# Side-chain substitutions in a minibinder against a DUF4402 domain

An exposed β-strand edge poses a double chemical problem. Its backbone amides and carbonyls need hydrogen-bond partners, and any strand that supplies them must also fit its side chains to the neighboring surface, which may be hydrophobic in one place and polar in the next. The target here was a DUF4402 domain-containing protein from Gemmatimonadota, and the binder was a 63-residue minibinder. All structures and binding effects were predicted computationally; none was measured.

Target sequence: MKKKTLLLVMCVGLTGRAAAQAASSVSADAVVVTVGMTISTLRDLNFGTVIKGVPTTILPTAANAGEWQVSGSANAFIVIGFTLPTQLTNIQALPGSTMPIAFSGISAIWRRSTNNPVGGTVFDPAVGAVGRLGPPSNFNMYIWIGGTVTPALAAKPGIYQGNVVVSLIYQ

Starting binder sequence: MPERLEFMGVEYEVLSVEREDDPARDTATLTIHLRRPGGPPTVLTIFPSKANVRLFPADDPEQ

In silico complex, binder last:
């Protein structure tokens, strides 16, 4: 074993290459270990029945808030972003009617490990946040979202729907 | 020229895009492998969900 150590020391280019290969090897291993996230919708955001001309707000702590469960690399920090609708569309009316939807600085919560929004971290879903996946023993992260709908006095009756898109990236 | 993506004010090079369909929800999940210039690869996951409202007076089209 005369030595890879001796060879590395005696050969500047080889020594530098060996150190670079070790650094490169560590980097490559980190890349290979980067795992995609699994996201499940536990609950759609559901305002229930609302009344023409009466704004309705769902807090992220409410039972009918939207909710996601997120898993991936335990303990990892996650940048949480949203693509939020500005209106919901009546799926029954022709031509389709719309209903404004809005989100505020208190409309979202994330929490590590515990599936209970009370005690989680409040954030503005339009701005996003940095969250964290749980430890190996309880590895999920949960995200909740509320919002406000404002039905017009002339709004057509029916079911209004839109998409709330969550986007998560390892930091 | 490599595809690029901006997410929350940061620009990334797109390395690959994977799609997993969810027929039960009529939607799909995108898993996008990204890299910042000079940085390690990372993963962006995009997942759509629904927001729903029933306007009064309401018919209940479903039990």
């Amino acid at each position: 074993m005369k030595k890879k150590t001796l060879l590395l020391v005696m050969c500047v280019g080889l020594t530098g290459r060996a150190a670079a290969q070790a650094a490169s090897s560590v980097s490559a291993d980190a890349v290979v270990v980067t795992v995609g996230m699994t996201i499940s919708t536990l609950r759609d955001l559901n305002f229930g029945t609302v009344i023409k001309g009466v704004p309705t707000t769902i807090l992220p702590t409410a039972a009918n808030a939207g909710e996601w469960q997120v898993s991936g690399s335990a303990n990892a920090f996650i940048v949480i972003g949203f693509t939020l609708p500005t209106q919901l569309t009546n799926i029954q009316a022709l031509p389709g009617s719309t209903m404004p939807i809005a989100f505020s600085g208190i409309s979202a919560i994330w929490r590590r490990s515990t599936n209970n929004p009370v005690g989680g971290t409040v954030f503005d879903p339009a701005v996003g946040a940095v969250g964290r996946l749980g430890p190996p023993s309880n590895f999920n992260m949960y995200i909740w979202i509320g919002g406000t709908v404002t039905p017009a006095l002339a709004a057509k009756p029916g079911i209004y729907q839109g998409n709330v898109v969550v986007s998560l990236i390892y930091q | 020229m490599p595809e690029r993506l901006e997410f929350m004010g940061v620009e990334y090079e797109v390395l690959s895009v994977e799609r997993e369909d969810d027929p039960a929800r009529d939607t799909a999940t995108l898993t996008i492998h990204l890299r910042r210039p000079g940085g390690p690869p990372t993963v962006l996951t995009i997942f759509p969900s629904k927001a729903n409202v029933r306007l009064f007076p309401a018919d209940d089209p479903e039990q």

In the starting model, the binder's fourth strand paired with the target backbone from Gly158 to Tyr170 and also, along part of its length, with the target loop from Leu45 to Val50. Each step applied one or two substitutions to the running best, initially the starting design, and was compared with it.

## 1. S49R

Binder Ser49 hydrogen-bonded to target Thr41 and Trp68, lay against the Trp68 side chain and paired with the backbone of Val164. With arginine there, the model judged binding less likely, and the substitution was dropped. No reliable complex emerged. Serine's polar contacts may have been missed, and nearby target Arg43 could have repelled the added positive charge.

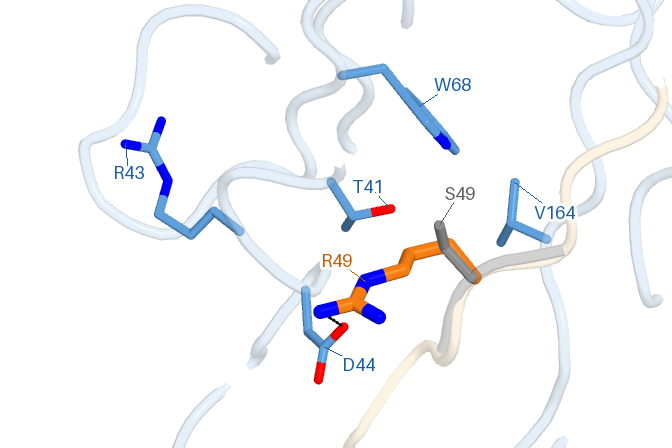
S49R beside target Thr41, Arg43, Asp44 and Trp68, with the old side chain gray, the new one orange and target residues blue. Each close-up shows one of several predicted models, with close polar atoms joined by dashes; the description keeps to bonds found in a majority of the models.

## 2. P41F

Pro41, in a binder loop, only grazed target Thr34. Phenylalanine left the predicted likelihood of binding about the same and was not kept. The new ring merely brushed target Val31. Binder Arg36 gained hydrogen bonds to the backbone of target Tyr170 and Gln171, while binder Arg25 lost its contact with Thr41 and its salt bridge to Asp44. These changes may have offset each other.

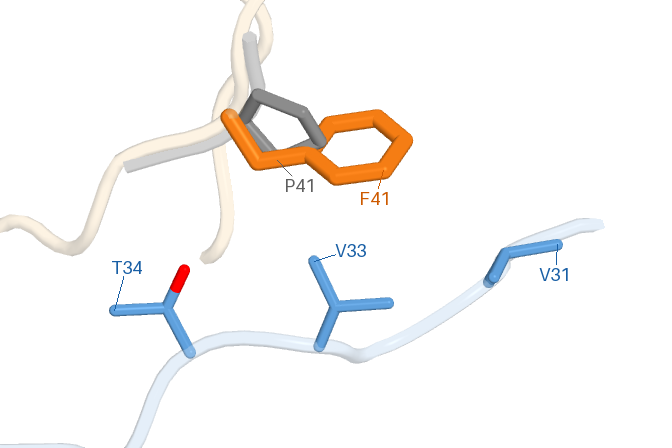
P41F near target Val31, Val33 and Thr34, with the old binder superposed on the new pose.

## 3. T45L + A51Y

Binder Thr45 touched target Ile39 and paired with the backbone of Leu168; binder Ala51 rested on target Leu45 and paired with Gly162. The double variant was less likely to bind, by the model, and was set aside. Its placement was uncertain. Tyrosine may have crowded the space around alanine's methyl group, but the two effects could not be separated.

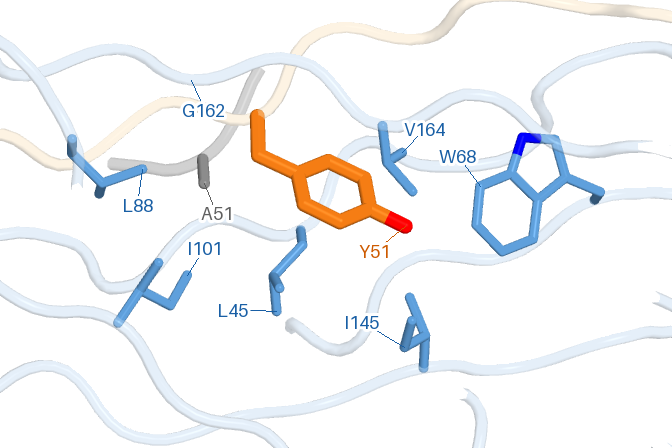
A51Y among target Leu45, Trp68, Leu88, Ile101 and Val164.

## 4. R25I + L44K

Binder Arg25 touched target Thr41 and formed a salt bridge with Asp44, while binder Leu44 lay across target Ser167 and Ile169. The predicted chance of binding fell steeply, and neither substitution was retained. The model could not place this variant with confidence. Losing the ion pair and putting a charge on a hydrophobic contact were both plausible costs.

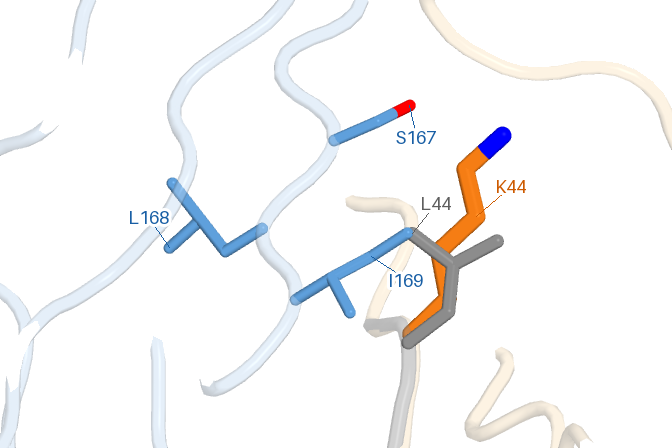
L44K beside target Ser167, Leu168 and Ile169.

## 5. A51P + L55K

Binder Ala51 contacted target Leu45. Binder Leu55 nestled among target residues including Val50, Ile51, Met99, Pro157 and Tyr160, and paired with the backbone of Gly158. This variant was far less likely to bind in the model and was discarded. No dependable arrangement was found. Proline lacks the amide hydrogen used in strand pairing, and lysine would bring charge into a largely nonpolar pocket; either could have been responsible.

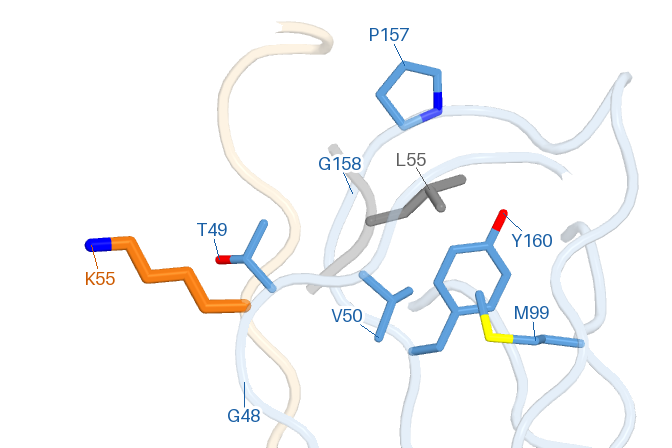
L55K near target Val50, Met99, Pro157 and Tyr160, with the variant superposed on the earlier design's pose.

## 6. F7L

Phe7, on the binder's first strand, covered target Ser167 and Ile169. Leucine made binding less likely according to the model, so phenylalanine stayed. The complex was not confidently defined. Since both residues are hydrophobic, the reach or flat face of the ring probably mattered.

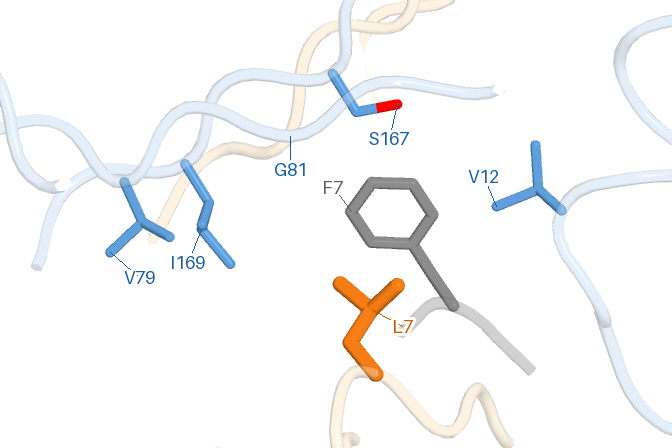
F7L near target Val79, Gly81, Ser167 and Ile169.

## 7. T45A + A51D

Binder Thr45 and Ala51 touched target Ile39 and Leu45, respectively. The model rated the pair of replacements much less likely to bind, and both were abandoned. It gave no trustworthy structure. Alanine offered less surface to Ile39, and aspartate would have faced nonpolar neighbors that could not compensate for stripping water from its charge, although neither effect was isolated.

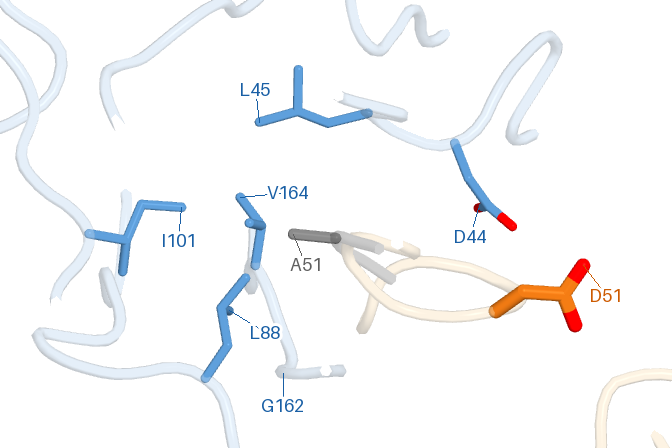
A51D near target Leu45, Leu88, Ile101 and Val164, with the variant superposed on the earlier design's pose.

## 8. A51E + L55D

Binder Ala51 sat against target Leu45, and binder Leu55 occupied the pocket lined by target Val50, Met99 and Tyr160. Binding became far less likely in the prediction, leaving the running best unchanged. The binder's position was unresolved. Both substitutions put carboxylates where hydrocarbon had been, which probably disfavored burial at one or both sites.

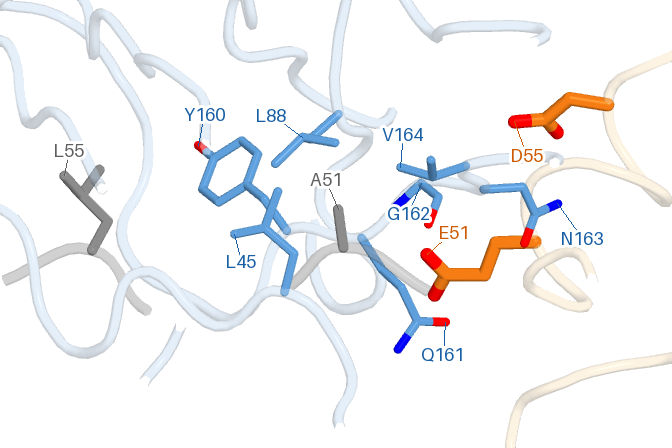
L55D and A51E with target Leu45, Leu88 and Tyr160 through Val164, the variant superposed on the earlier design's pose.

## 9. Y12L

Tyr12, on the binder's second strand, leaned against target Ile169. By the model, the leucine variant was less likely to bind, and it was not adopted. No firm binding geometry resulted. A shorter, branched side chain may have failed to reach Ile169 or to support the binder's own sheet as the ring did.

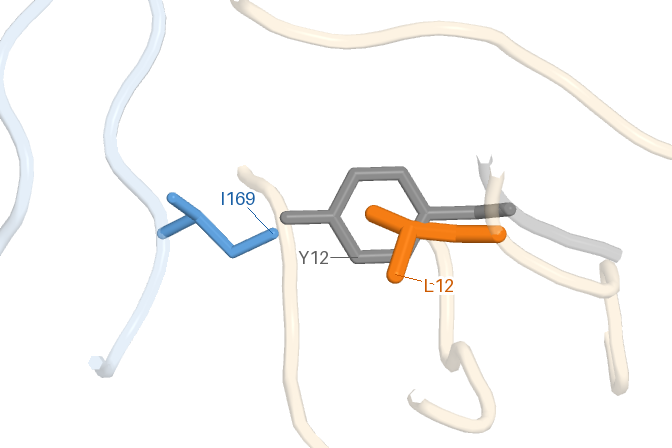
Y12L beside target Ile169.

## 10. A51S

The methyl group of binder Ala51 contacted target Leu45. Adding a single hydroxyl made the design far less likely to bind, by the model, and alanine was retained. The predicted placement was unreliable. Target Leu45, Leu88, Ile101 and Val164 offer no side-chain partner for a hydroxyl, which suggested a site intolerant of polarity. This fitted the aspartate and glutamate variants, and also the milder loss with bulky tyrosine, though each of those carried a second substitution.

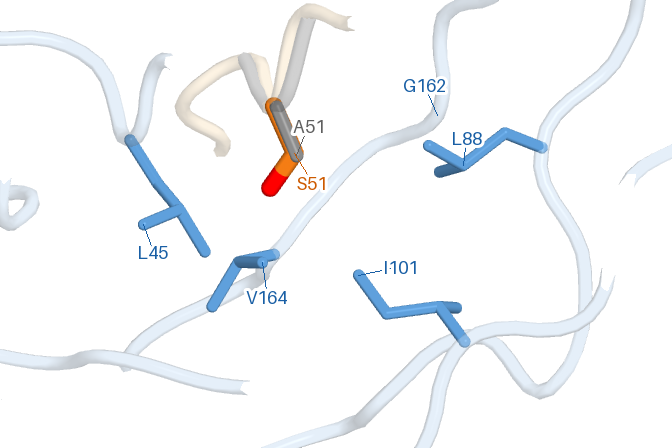
A51S among target Leu45, Leu88, Ile101 and Val164.

## 11. T45Q + S49A

Binder Thr45 lay against target Ile39, and binder Ser49 hydrogen-bonded to target Thr41 and Trp68. Together the substitutions lowered the modelled likelihood of binding and were rejected. There was no convincing complex to inspect. Alanine would give up serine's hydrogen bonds without adding surface, and glutamine might suit Ile39 poorly, but their shares were unknown.

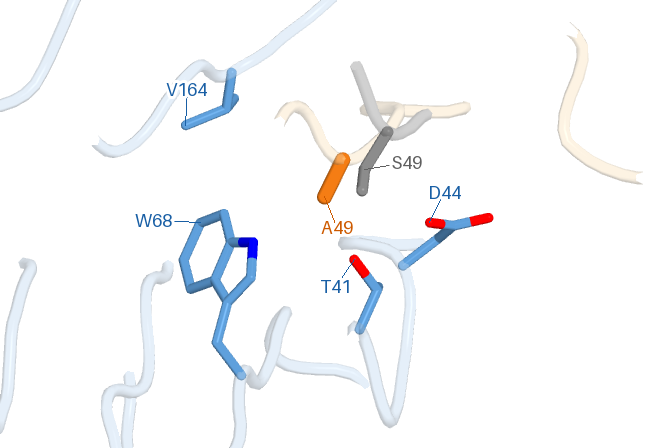
S49A near target Thr41, Asp44, Trp68 and Val164.

## 12. Y12Q

The ring of binder Tyr12 met target Ile169. Glutamine yielded a design that the model considered less likely to bind, so tyrosine remained. The docking was again uncertain. With both a nonpolar and a polar replacement disfavored, the aromatic ring appeared to be the useful feature.

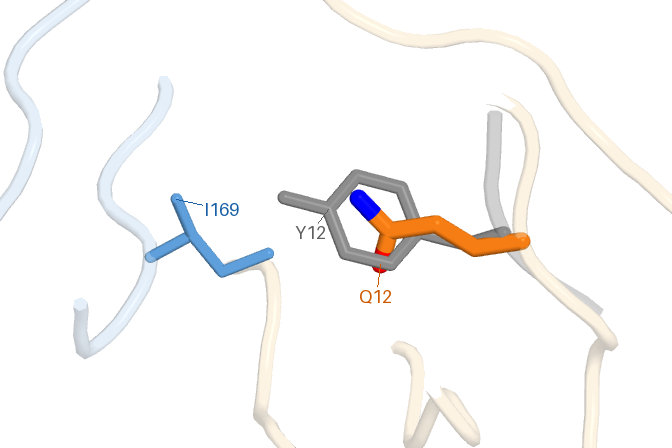
Y12Q beside target Ile169, with the variant superposed on the earlier design's pose.

## 13. L34Q

Leu34, on the binder's third strand, made only glancing contact with target Ile169. The glutamine variant was predicted to be much less likely to bind and went no further. It lacked a well-defined bound position. So slight a contact did not explain the loss; leucine may instead have supported the binder's hydrophobic core.

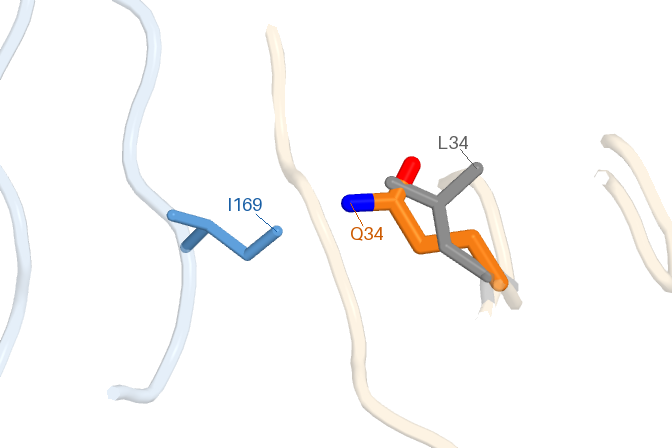
L34Q near target Ile169, with the variant superposed on the earlier design's pose.

## 14. P41S + L44F

Binder Pro41 skimmed target Thr34, and binder Leu44 rested on target Ser167 and Ile169. In the model this combination was less likely to bind, and it was not carried forward. No secure fit was obtained. Because position 41 had tolerated phenylalanine, crowding at position 44 was the more natural suspect, although an effect of serine on the loop could not be excluded.

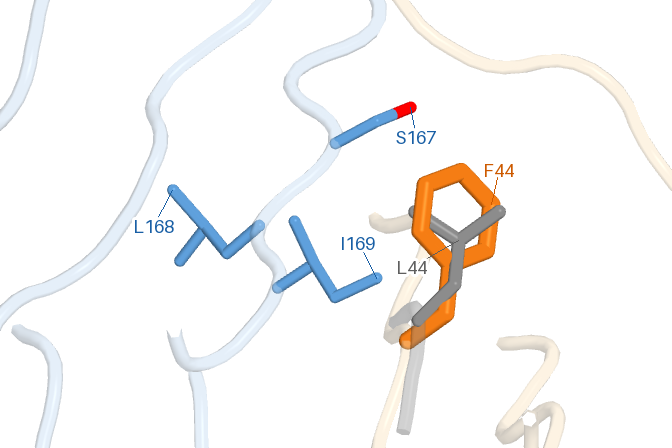
L44F beside target Ser167, Leu168 and Ile169.

## 15. F47K

Binder Phe47 spread over target Ile39, Ser40, Thr41, Trp68 and Val166, and paired with the Val166 backbone. The lysine variant was more likely to bind, by the model, and became the running best. Lys47 kept only the Ile39 contact and the backbone pairing. Elsewhere, binder Lys50 gained a hydrogen bond involving backbone with target Asp44, and binder Val43 lost its pairing with Tyr170.

These contacts did not readily explain the gain. One possibility was that lysine's methylenes covered Ile39 adequately while its charged tip stayed in water.

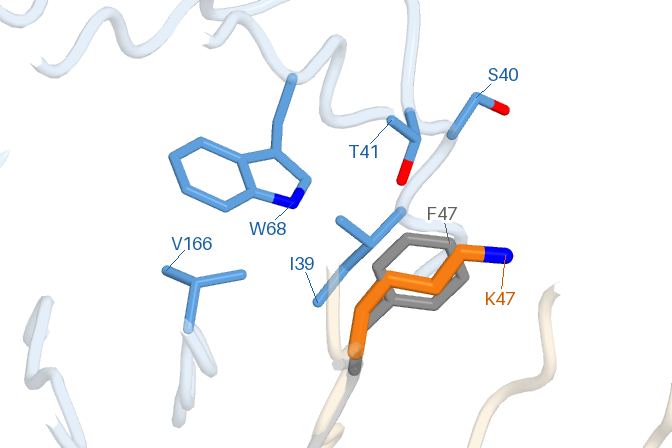
F47K near target Ile39, Ser40, Thr41, Trp68 and Val166.

## 16. S49Y

In the running best, now carrying F47K, binder Ser49 still hydrogen-bonded to target Thr41 and Trp68. Tyrosine reduced the predicted chance of binding and was not kept. Its ring touched target Thr41, Asp44, Trp68 and Val164, but serine's side-chain hydrogen bonds were gone. Binder Val43 regained its pairing with Tyr170, and binder Lys47 and Asn52 added contacts, yet Lys50 lost its interactions with target Asp44 and Asn163. The rigid ring may have disturbed these polar contacts at a cost exceeding the gains.

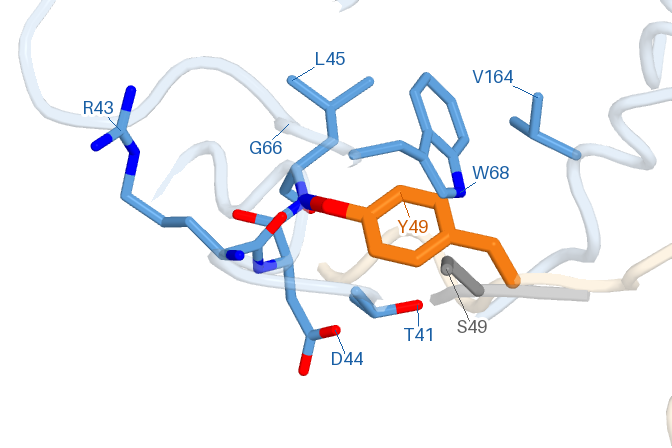
S49Y near target Thr41, Arg43, Asp44, Trp68 and Val164.

## 17. T42S + F56R

Binder Thr42 touched target Ile169, while binder Phe56 lay on target Thr49 and Ile51 and paired with the backbone of Val50. The model found the double variant more likely to bind, and both substitutions joined F47K in the running best.

Ser42 exchanged the Ile169 contact for a hydrogen bond to the backbone of target Tyr170. Arg56 kept the Thr49 contact and Val50 pairing but left Ile51. Binder Phe7 now reached target Val79 and Gly81, and binder Leu34 settled against Ile169, although Leu55 lost Pro151. Closer packing or a more water-compatible residue at position 56 may have helped, but neither substitution could be credited alone.

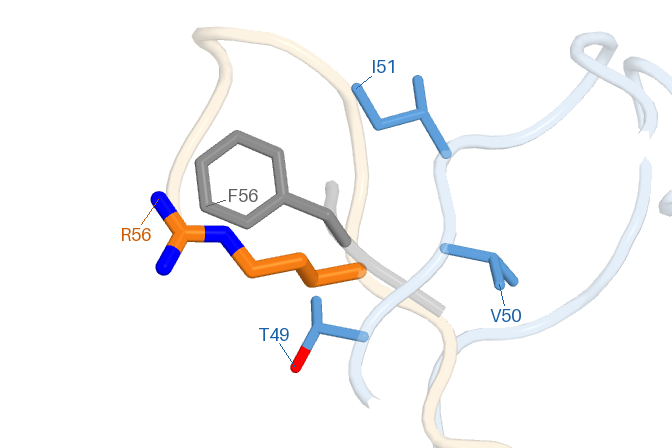
F56R beside target Thr49, Val50 and Ile51.

## 18. T45Y

Binder Thr45 contacted target Ile39 and paired with the backbone of Leu168. With tyrosine, binding was more likely by the model, and T45Y was added to the running best. Tyr45 preserved both interactions, extended onto target Met37 and hydrogen-bonded to its backbone. Binder Ser49 gained a hydrogen bond to target Asp44, while binder Leu34, Val43 and Ile46 lost contact with target Ile169, Tyr170 and Ser167, respectively.

Tyrosine probably suited the site by combining a broad nonpolar face with a far-reaching hydroxyl. Leucine, alanine and glutamine lack that combination, though they had been tried only alongside other substitutions.

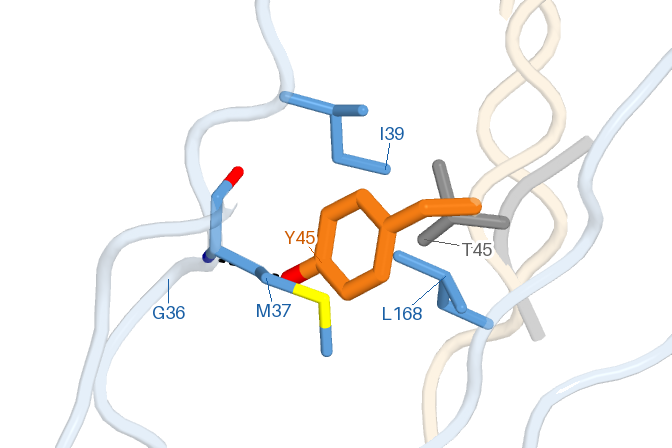
T45Y near target Gly36, Met37, Ile39 and Leu168.

## 19. S49M

Binder Ser49 now hydrogen-bonded to target Asp44, touched Trp68 and paired with the backbone of Val164. The methionine variant was about as likely to bind, by the model, so serine stayed. Met49 lost the Asp44 hydrogen bond but lay against a wider surface, including target Leu45, Trp68, Ile145 and Val164. Binder Arg25 regained Thr41, and binder Lys50 lost Gln161.

Added packing seemed to balance the lost polar contact. Size alone therefore did not account for the arginine and tyrosine results; methionine may have been tolerated because it is both uncharged and flexible.

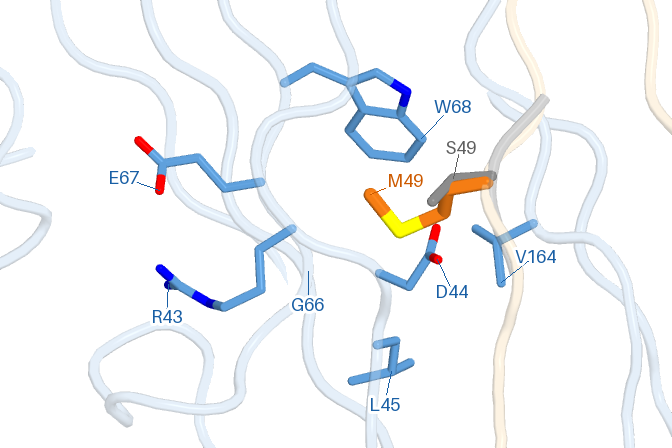
S49M near target Asp44, Leu45, Trp68 and Val164.

## The best design and what the target favors

The overall best design came from step 18 and carried T42S + T45Y + F47K + F56R. By the model, it was far more likely to bind than the starting design, and its interface was predicted with confidence.

Final binder sequence: MPERLEFMGVEYEVLSVEREDDPARDTATLTIHLRRPGGPPSVLYIKPSKANVRLRPADDPEQ

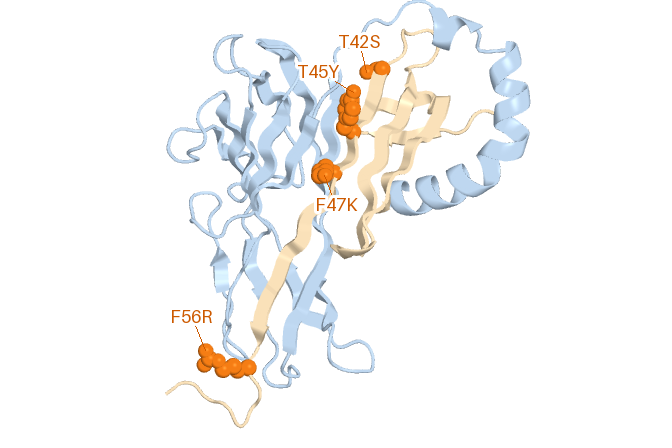
The whole final complex, with the target pale blue, the binder pale orange and side chains that differ from the start as orange spheres.

The predictions favored a binder strand that paired with the target backbone from Gly158 to Leu168 and with the loop from Leu45 to Val50. Binder positions 51, 53 and 55 presented nonpolar side chains: alanine against target Leu45, valine against target Phe47, Leu88 and Val149, and leucine among target Val50, Met99 and Tyr160. The evidence was strongest for Ala51, since Val53 was never varied and Leu55 changed only together with position 51.

Around target Ile169, the model preferred aromatic rings at binder positions 7 and 12, and the best design kept Leu44 there, with Leu34 nearby. Tyrosine at binder position 45 suited target Met37 and Ile39. Lysine was favored over phenylalanine at position 47, while position 49 accepted a small hydrogen-bonding serine or a flexible methionine. Binder Arg25 and Lys50 supplied polar contacts around target Asp44, and Ser42 and Arg56 were supported only as a pair.

The predictions argued against polar or charged groups at binder positions 34 and 51, loss of the rings at 7 and 12, and arginine or tyrosine at 49. Less directly, they also disfavored proline at 51 and charge at 44 or 55.